How can a small helical protein cover exposed hydrophobic side chains while also satisfying the polar groups among them? That is the problem posed by this site on a DUF1259 domain-containing protein from Planococcaceae, where strands and neighbouring loops mix nonpolar surface with amides and acids.

The target sequence is: MSQLKETAIEVASLLDAEVEVTGETCLVKKKRQLNIHTDQNNFSCMLELDISFKKLKDNGHAMNIAEILLLPEELPAFTAAWSSFYRPLPVNFKQRCETNPNIVCLHLESMECPKDFAARLSAALQALEPLESIS

The starting design, a 66-residue minibinder, is: QSTYEKMDEVIEKGDEGMEEKLIKLFKEVQKKGLSFEEYLERLEKKGNYKIGERVTLIMLKFLYNQ

Backbone model:
């Protein structure tokens, strides 16, 4: 089994998602539930996350990229869980936050083992799940 | 022609100005007491996930900027 396939399996397990390997890129097919609460609206919908890693090196590091759409009320919990993960962020970690207008889009990227990136992301996403939806 | 059918046509054309046209139709959804959730489910059944994501983002912008 190739290093790429083994790494893709680890990422799939950590994110509880299917992965698709095309060339040197692994795409993660992960959706999350958004809970919309505004003055006139109260409903849920699903949104596909944009998560991938590419150019896996012999040392196990790859370019990991995620674009995470967050509701304004979700940002504190996501950020807290992301930053408090027991493994330190790699030096090459980059974050860009765009607010447009009240919807947050986080661009997260790092050169690290994809399993470490996926584990941190999984922890941050789990922090967004309401207790009533846990079964 | 229902509001949902009007939105379907705007999305199918996908031209420049789609967001502005959808926002006008989203106001109609609210005025008539129609369901945004029902429309999102309708889009999901059509199987075009990239279009569904784009429409969802426009809808979120609308809902959170009122």
């Amino acid at each position: 089994m190739s290093q790429l396939k083994e790494t893709a399996i680890e990422v799939a397990s950590l994110l509880d998602a299917e992965v698709e390997v095309t060339g040197e890129t692994c795409l993660v097919k992960k959706k999350r539930q958004l809970n919309i609460h505004t003055d006139q609206n109260n409903f849920s919908c699903m949104l596909e996350l944009d998560i991938s890693f590419k150019k896996l090196k012999d040392n196990g590091h790859a370019m990991n990229i995620a674009e995470i759409l967050l509701l304004p009320e979700e940002l504190p919990a996501f950020t807290a869980a992301w930053s408090s993960f027991y493994r330190p962020l790699p030096v090459n970690f980059k974050q860009r936050c765009e607010t447009n207008p009240n919807i947050v889009c986080l661009h997260l990227e790092s050169m690290e083992c994809p399993k470490d990136f996926a584990a941190r992301l999984s922890a941050a996403l789990q922090a967004l799940e309401p207790l009533e939806s846990i079964s | 022609q229902s509001t949902y059918e009007k939105m379907d046509e705007v999305i199918e054309k996908g031209d420049e100005g789609m967001e502005e046209k959808l926002i006008k139709l989203f106001k109609e959804v609210q005025k008539k007491g129609l369901s945004f959730e029902e429309y999102l489910e309708r889009l999901e059944k059509k199987g075009n996930y990239k279009i569904g994501e784009r429409v969802t983002l426009i809808m979120l912008k609308f809902l959170y900027n009122q």

All structures and binding outcomes here are computed predictions, and none comes from an experiment. Each step makes one mutation in the best design so far and is judged against that design. Only improvements are carried forward.

Problem 1. The mutation is Y to L at position 64, in the binder's fourth helix. The tyrosine lies against target I36, T38, L71, P72 and I103, and hydrogen-bonds to target E73 and, through backbone, to N102. Can the leucine variant out-bind the starting design in the prediction?

Solution. No, it falls far short, and the starting design stays. The variant cannot be placed reliably on the target, so its contacts are unknown. Leucine probably lacks the reach and the polar tip to stand in for tyrosine.

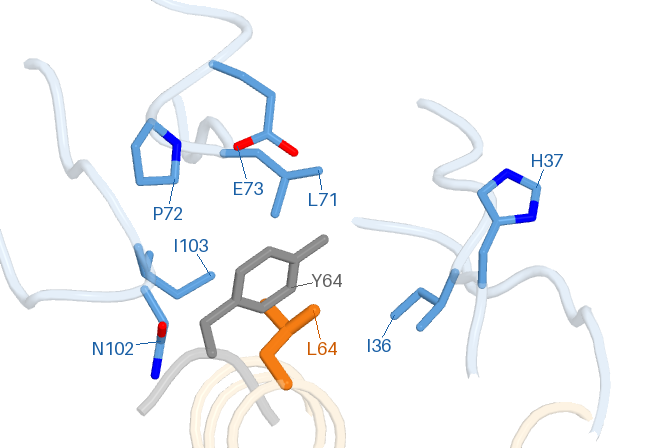
Y to L at position 64, with the old side chain gray, the new one orange, and target residues including I36, L71 and E73 blue. Each close-up shows one of several predicted models, with close polar atoms joined by dashes; the text counts only contacts that most of the models share.

Problem 2. The mutation is L to V at position 63, where the binder's fourth helix rests on target F43. Is the valine variant predicted to hold on to the target more tightly?

Solution. Seemingly yes, and V63 is carried forward. Valine still touches target F43 and adds N41, while binder E37 trades its contact with F43 for a hydrogen bond to target S44. The shorter side chain may let the binder settle more comfortably against this strand.

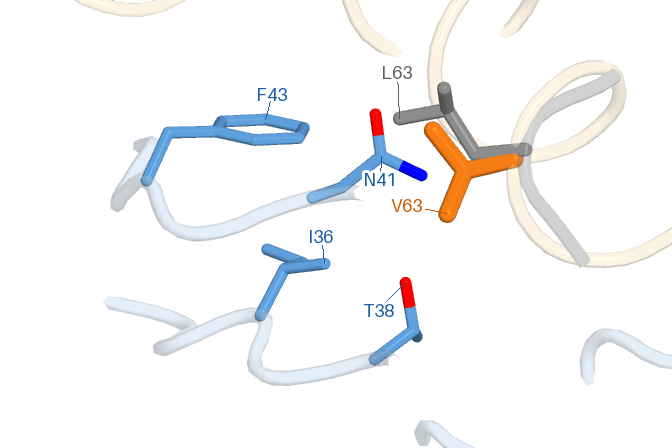
L to V at position 63, with target I36, T38, N41 and F43.

Problem 3. The mutation is F to V at position 36, in the binder's third helix. The phenylalanine also lies against target F43. Does valine disrupt the modelled association?

Solution. Yes, predicted association is severely disrupted, and binder F36 stays. No dependable arrangement of the complex emerges. A likely explanation is that valine is too short to replace a contact between two aromatic rings.

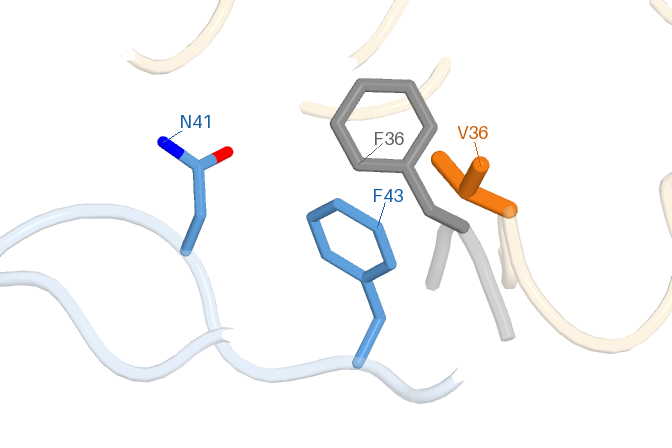
F to V at position 36, beside target N41 and F43.

Problem 4. The mutation is Y to L at position 64, now in the binder carrying V63. Here the tyrosine touches target I36, T38, L71, P72 and I103, and both contacts and hydrogen-bonds to E73. Can this variant be expected to out-bind the best design so far?

Solution. No, it falls far short in the prediction. Leucine keeps target I36, L71, I103 and the backbone bond to N102, but loses T38, P72 and E73. Hydrogen bonds from binder E37 and E53 also disappear, suggesting that a poor fit here unsettles other parts of the interface.

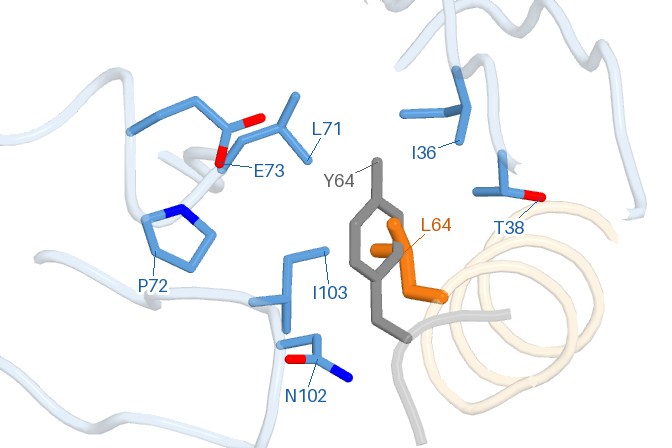
Y to L at position 64, with target residues including T38, P72 and E73.

Problem 5. The mutation is E to K at position 44, in the binder's third helix. The glutamate has no lasting contact with the target. Does the lysine variant hold on more tightly in the model?

Solution. Seemingly not; its predicted grip stays similar, and binder E44 is retained. Lysine finds no steady partner either, although binder E53 shifts its packing from target E48 to L47. Reversing the charge probably matters little because neither side chain engages the target.

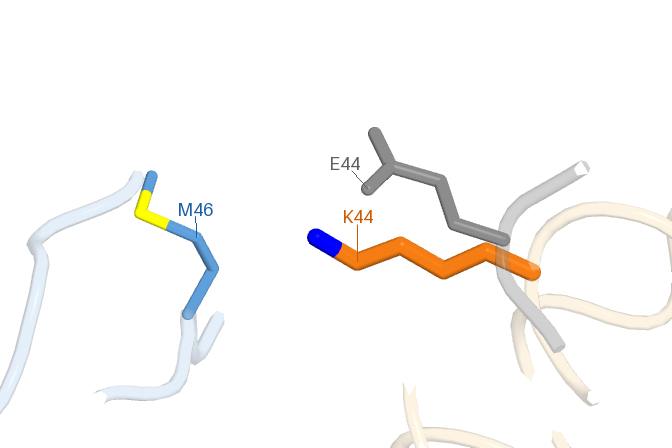
E to K at position 44, shown with target M46.

Problem 6. The mutation is L to R at position 60, where the binder's fourth helix meets target I36 and I103. Is arginine predicted to disrupt association?

Solution. Yes, modelled association is badly disrupted, so binder L60 stays. The resulting complex is too uncertain to read contacts from. Arginine presumably brings a long, charged side chain among hydrophobic ones, where little repays the cost of shedding its water.

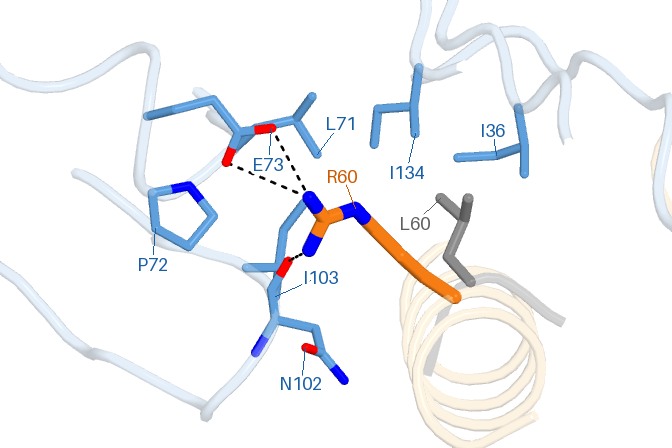
L to R at position 60, with target residues including I36, L71 and I103.

Problem 7. The mutation is K to F at position 61, in the binder's fourth helix. The lysine leans on N100 in a target loop. Can the phenylalanine variant out-bind the best design so far in the model?

Solution. No, it ties in predicted binding and is not kept. The ring touches target N100 and I103, but binder L60 loses its own contact with I103. One contact may simply be replacing another.

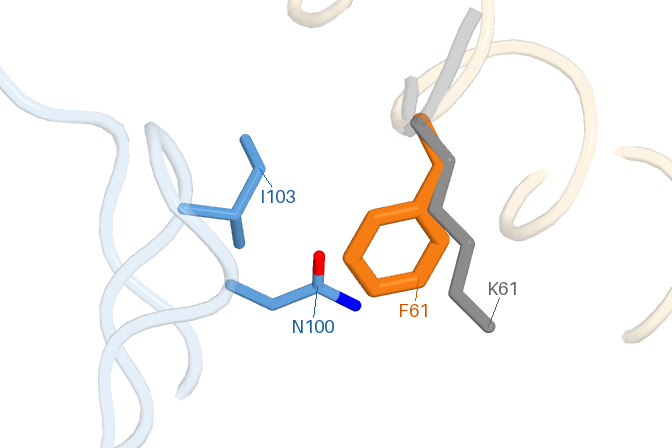
K to F at position 61, beside target N100 and I103.

Problem 8. The mutation is Y to M at position 64. The binder's tyrosine spans the patch from target I36 and T38 to P72 and E73. Is the methionine variant expected to hold on more tightly?

Solution. Seemingly not; its predicted grip loosens, and tyrosine stays. Methionine touches target I36, L71, N102 and I103 and preserves the backbone bond, but gives up T38, P72 and E73. A flexible chain appears to cover part of the patch, though it has no hydroxyl to offer the acid.

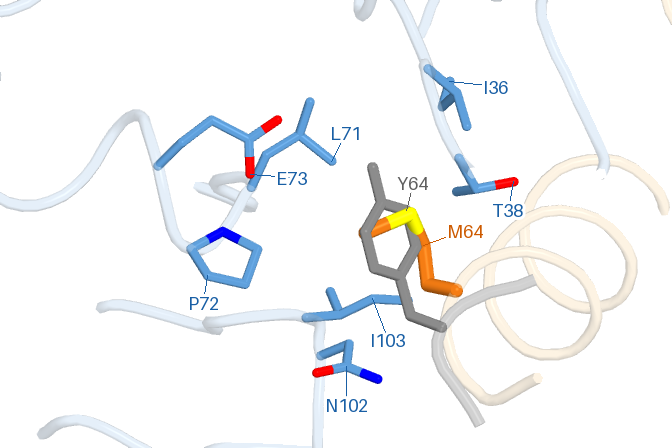
Y to M at position 64, with target residues including I36, L71 and E73.

Problem 9. The mutation is L to I at position 57, in the binder's fourth helix. The leucine only grazes target L47 and L69. Does isoleucine disrupt the computed association?

Solution. No, association is predicted to be promoted, and I57 joins V63 in the best design so far. Isoleucine sits against target L69, and binder E53 gains contact with target L47. The two side chains are equal in size, so branching closer to the backbone probably gives a better fit.

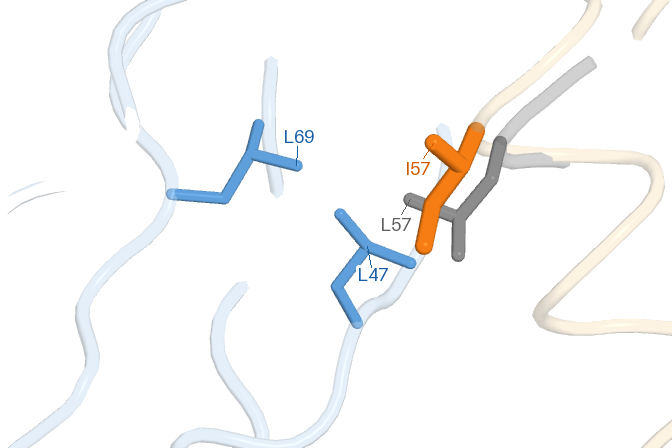
L to I at position 57, beside target L47 and L69.

Problem 10. The mutation is G to Y at position 52, in the binder's fourth helix. The glycine makes no consistent contact with the target. Can the tyrosine variant out-bind the best design so far in the prediction?

Solution. Yes, it is predicted to, and Y52 is carried forward. It hydrogen-bonds to the backbone of target M46. Binder Y49 now lies against target E48 and bonds to its backbone, while binder E53 loses that same bond and no longer holds its negative charge close to E48. Binder L40 also gains target F43. The benefit may come from both the new bond and the eased repulsion.

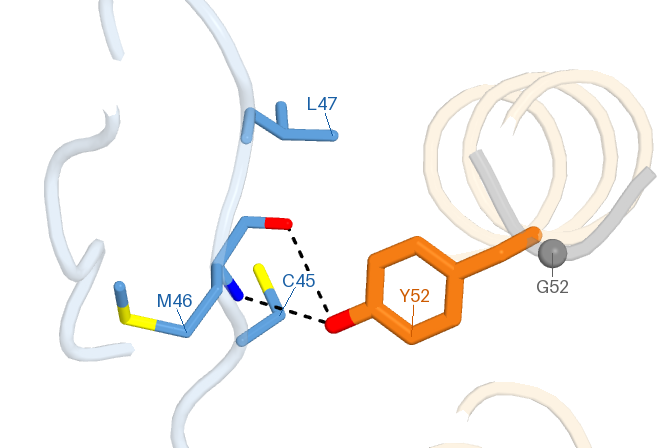
G to Y at position 52, with target C45, M46 and L47.

Problem 11. The mutation is Y to I at position 64, in the binder now carrying Y52, I57 and V63. The tyrosine at 64 still covers the patch around target I36 and L71 and bonds to E73. Does the isoleucine variant hold on more tightly in the model?

Solution. Seemingly not; its predicted grip loosens greatly, and the mutation is dropped. Isoleucine touches only target N102. Binder L60 loses target L71, and binder Q66 loses hydrogen bonds to target Q40 and N41. The short, branched side chain seems unable to span the patch.

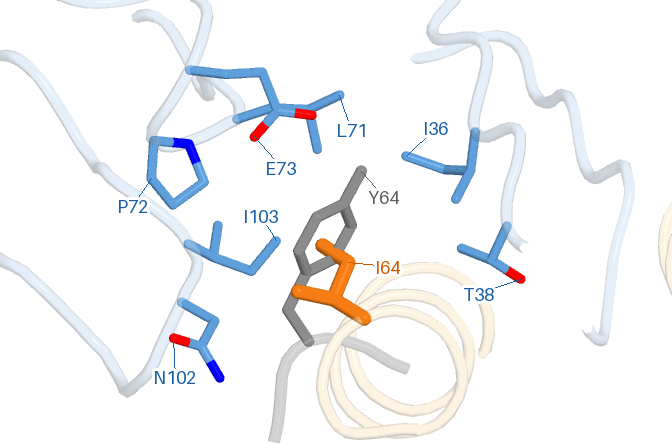
Y to I at position 64, with target residues including I36, L71 and N102.

Problem 12. The mutation is Y to Q at position 52, where the binder's tyrosine bonds to the backbone of target M46. Is glutamine expected to disrupt association?

Solution. Yes, predicted association is disrupted, and binder Y52 stays. Glutamine has no lasting target contact, binder Y49 lets go of target E48, and binder E53 again lies near that acid. Glutamine can donate hydrogen bonds, but probably lacks the reach and rigidity for this one.

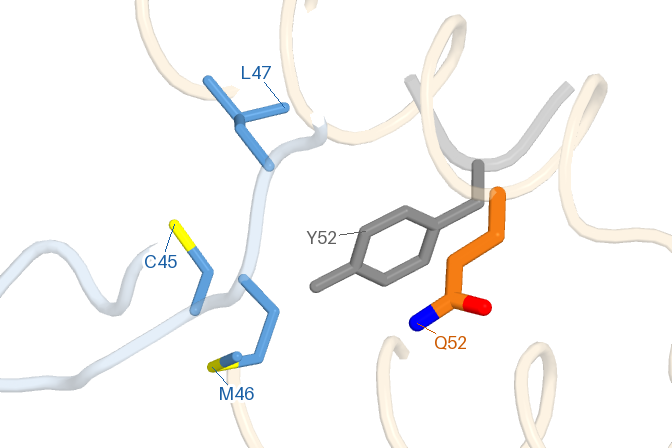
Y to Q at position 52, with target C45, M46 and L47.

Problem 13. The mutation is Y to F at position 64, which removes only a hydroxyl. The binder's tyrosine bonds to target E73 and touches I36, T38, L71, P72 and I103. Can the phenylalanine variant be expected to out-bind the best design so far?

Solution. No, its predicted binding falls short, and tyrosine stays. The ring keeps target I36, T38 and L71, and the backbone bond to N102 survives, but P72, E73 and I103 are lost. This suggests that the hydroxyl matters, perhaps by positioning the ring as well as bonding to the acid.

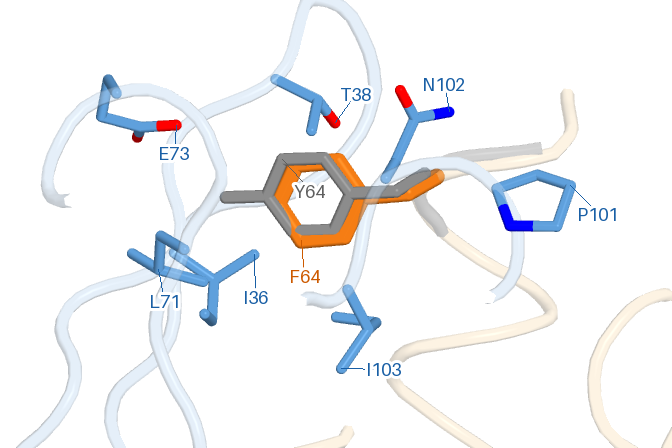
Y to F at position 64, with target residues including I36, T38, L71 and E73.

Problem 14. The mutation is Y to L at position 64, this time with binder Y52 and I57 present. The outgoing tyrosine covers the same patch and bonds to target E73. Is the leucine variant predicted to hold on more tightly in this setting?

Solution. Seemingly not; its modelled grip loosens, and it is set aside. Leucine contacts only target N102, keeping the backbone bond, and binder L60 loses target L71. The setback is smaller than with the earlier leucine variants, possibly because the rest of the interface now offers more support.

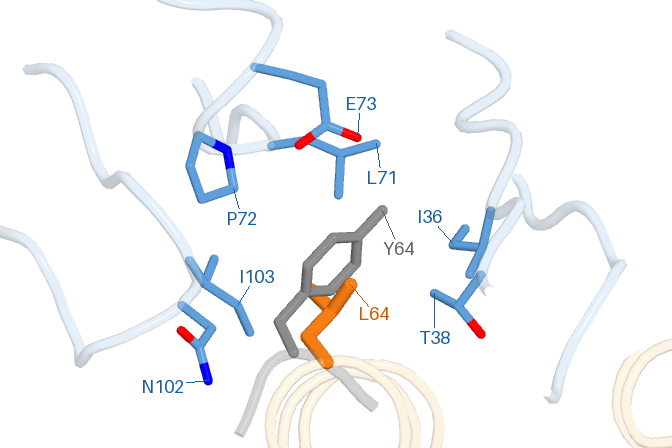
Y to L at position 64, with target residues including L71, E73 and N102.

Problem 15. The mutation is T to F at position 56, where the binder's fourth helix rests on target C45 and L47. Does phenylalanine disrupt the modelled association?

Solution. Yes, predicted association is strongly disrupted, and binder T56 stays. The ring keeps both contacts and adds target L34, and binder E44 gains a salt bridge with target K31. However, binder I57 loses target L69, binder L60 loses target F43, and binder E37 loses its bond to the backbone of target S44. The bulky ring probably wedges its neighbours out of place.

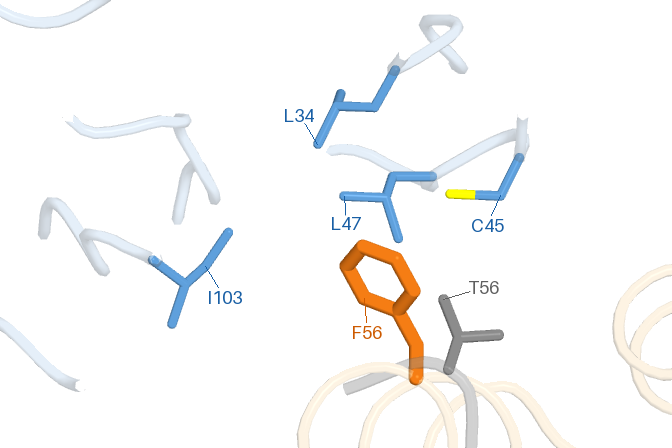
T to F at position 56, with target L34, C45, L47 and I103.

Problem 16. The mutation is Q to H at position 30, in the binder's second helix. The glutamine hydrogen-bonds to target N41. Can the histidine variant out-bind the best design so far in the model?

Solution. No, the prediction is a tie, so binder Q30 remains. Histidine also bonds to target N41, while binder E37 exchanges a hydrogen bond to target S44 for contact with F43. Either polar side chain appears able to do this job.

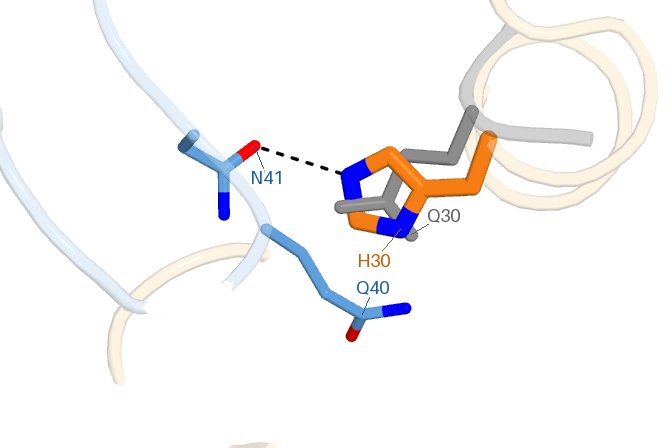
Q to H at position 30, beside target Q40 and N41.

Problem 17. The mutation is Y to L at position 52, replacing the binder side chain that bonds to the backbone of target M46. Is the leucine variant expected to hold on more tightly?

Solution. Seemingly not; its predicted grip loosens, and tyrosine is retained. Leucine finds no steady partner. As with glutamine, binder Y49 leaves target E48 and binder E53 comes close to it. The tyrosine at 52 therefore seems to support the neighbouring arrangement as well as making its own bond.

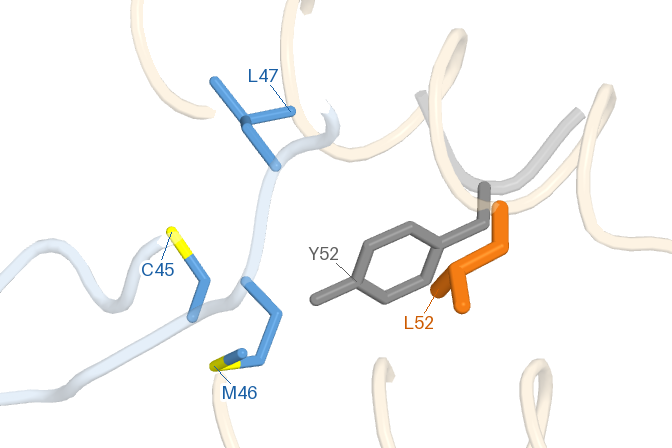
Y to L at position 52, with target C45, M46 and L47.

Problem 18. The mutation is Y to E at position 49, in the binder's fourth helix. The tyrosine lies against target E48 and bonds to its backbone. Is glutamate predicted to disrupt association?

Solution. Yes, computed association is disrupted, and binder Y49 stays. Glutamate forms a salt bridge with target K31 but sits near target E48, as does binder E53, which takes over the backbone bond. Repulsion among these acids probably outweighs the salt bridge.

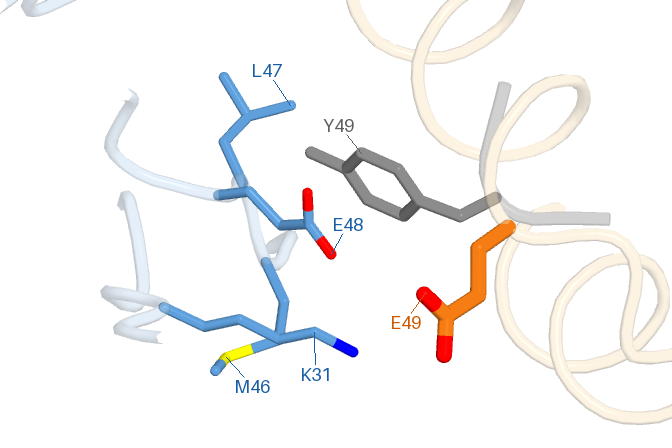
Y to E at position 49, with target K31, M46, L47 and E48.

The best design overall combines L to V at position 63, L to I at position 57 and G to Y at position 52. It is predicted to bind far better than the starting design, and its interface is modelled with confidence.

Its sequence is: QSTYEKMDEVIEKGDEGMEEKLIKLFKEVQKKGLSFEEYLERLEKKGNYKIYERVTIIMLKFVYNQ

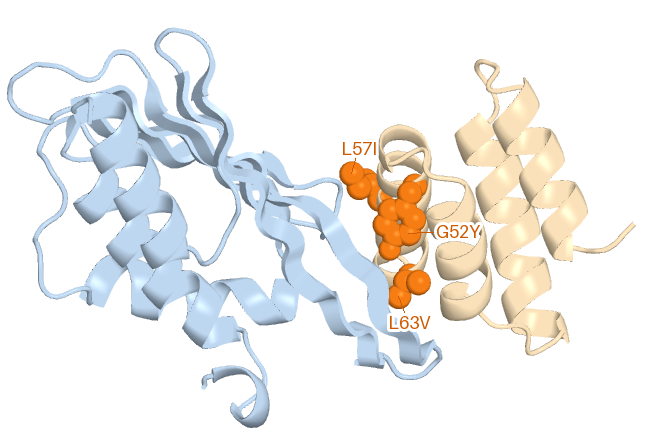
The whole final complex, with the target pale blue, the binder pale orange and the side chains that differ from the start as orange spheres.

Against this target, the predictions favor a closely fitted hydrophobic centre with hydrogen-bonding tyrosines on either side. Binder position 64 does best with tyrosine, whose ring covers the patch around target I36 and L71 while its hydroxyl meets E73. Tyrosines at binder positions 52 and 49 reach the backbone of target M46 and E48.

Between them, the favored binder has leucine at 60 against target I36 and I103, isoleucine at 57 against target L69, and a compact threonine at 56 over target C45 and L47. Target F43 is best met by an aromatic ring at binder position 36 and a small valine at 63. Binder positions 30, 44 and 61 tolerate the one replacement tried at each.

The predictions argue against replacing any of those tyrosines with the alternatives tried, shrinking the binder's ring at 36, putting arginine at 60, crowding position 56 with a large ring, or bringing acidic side chains close to target E48.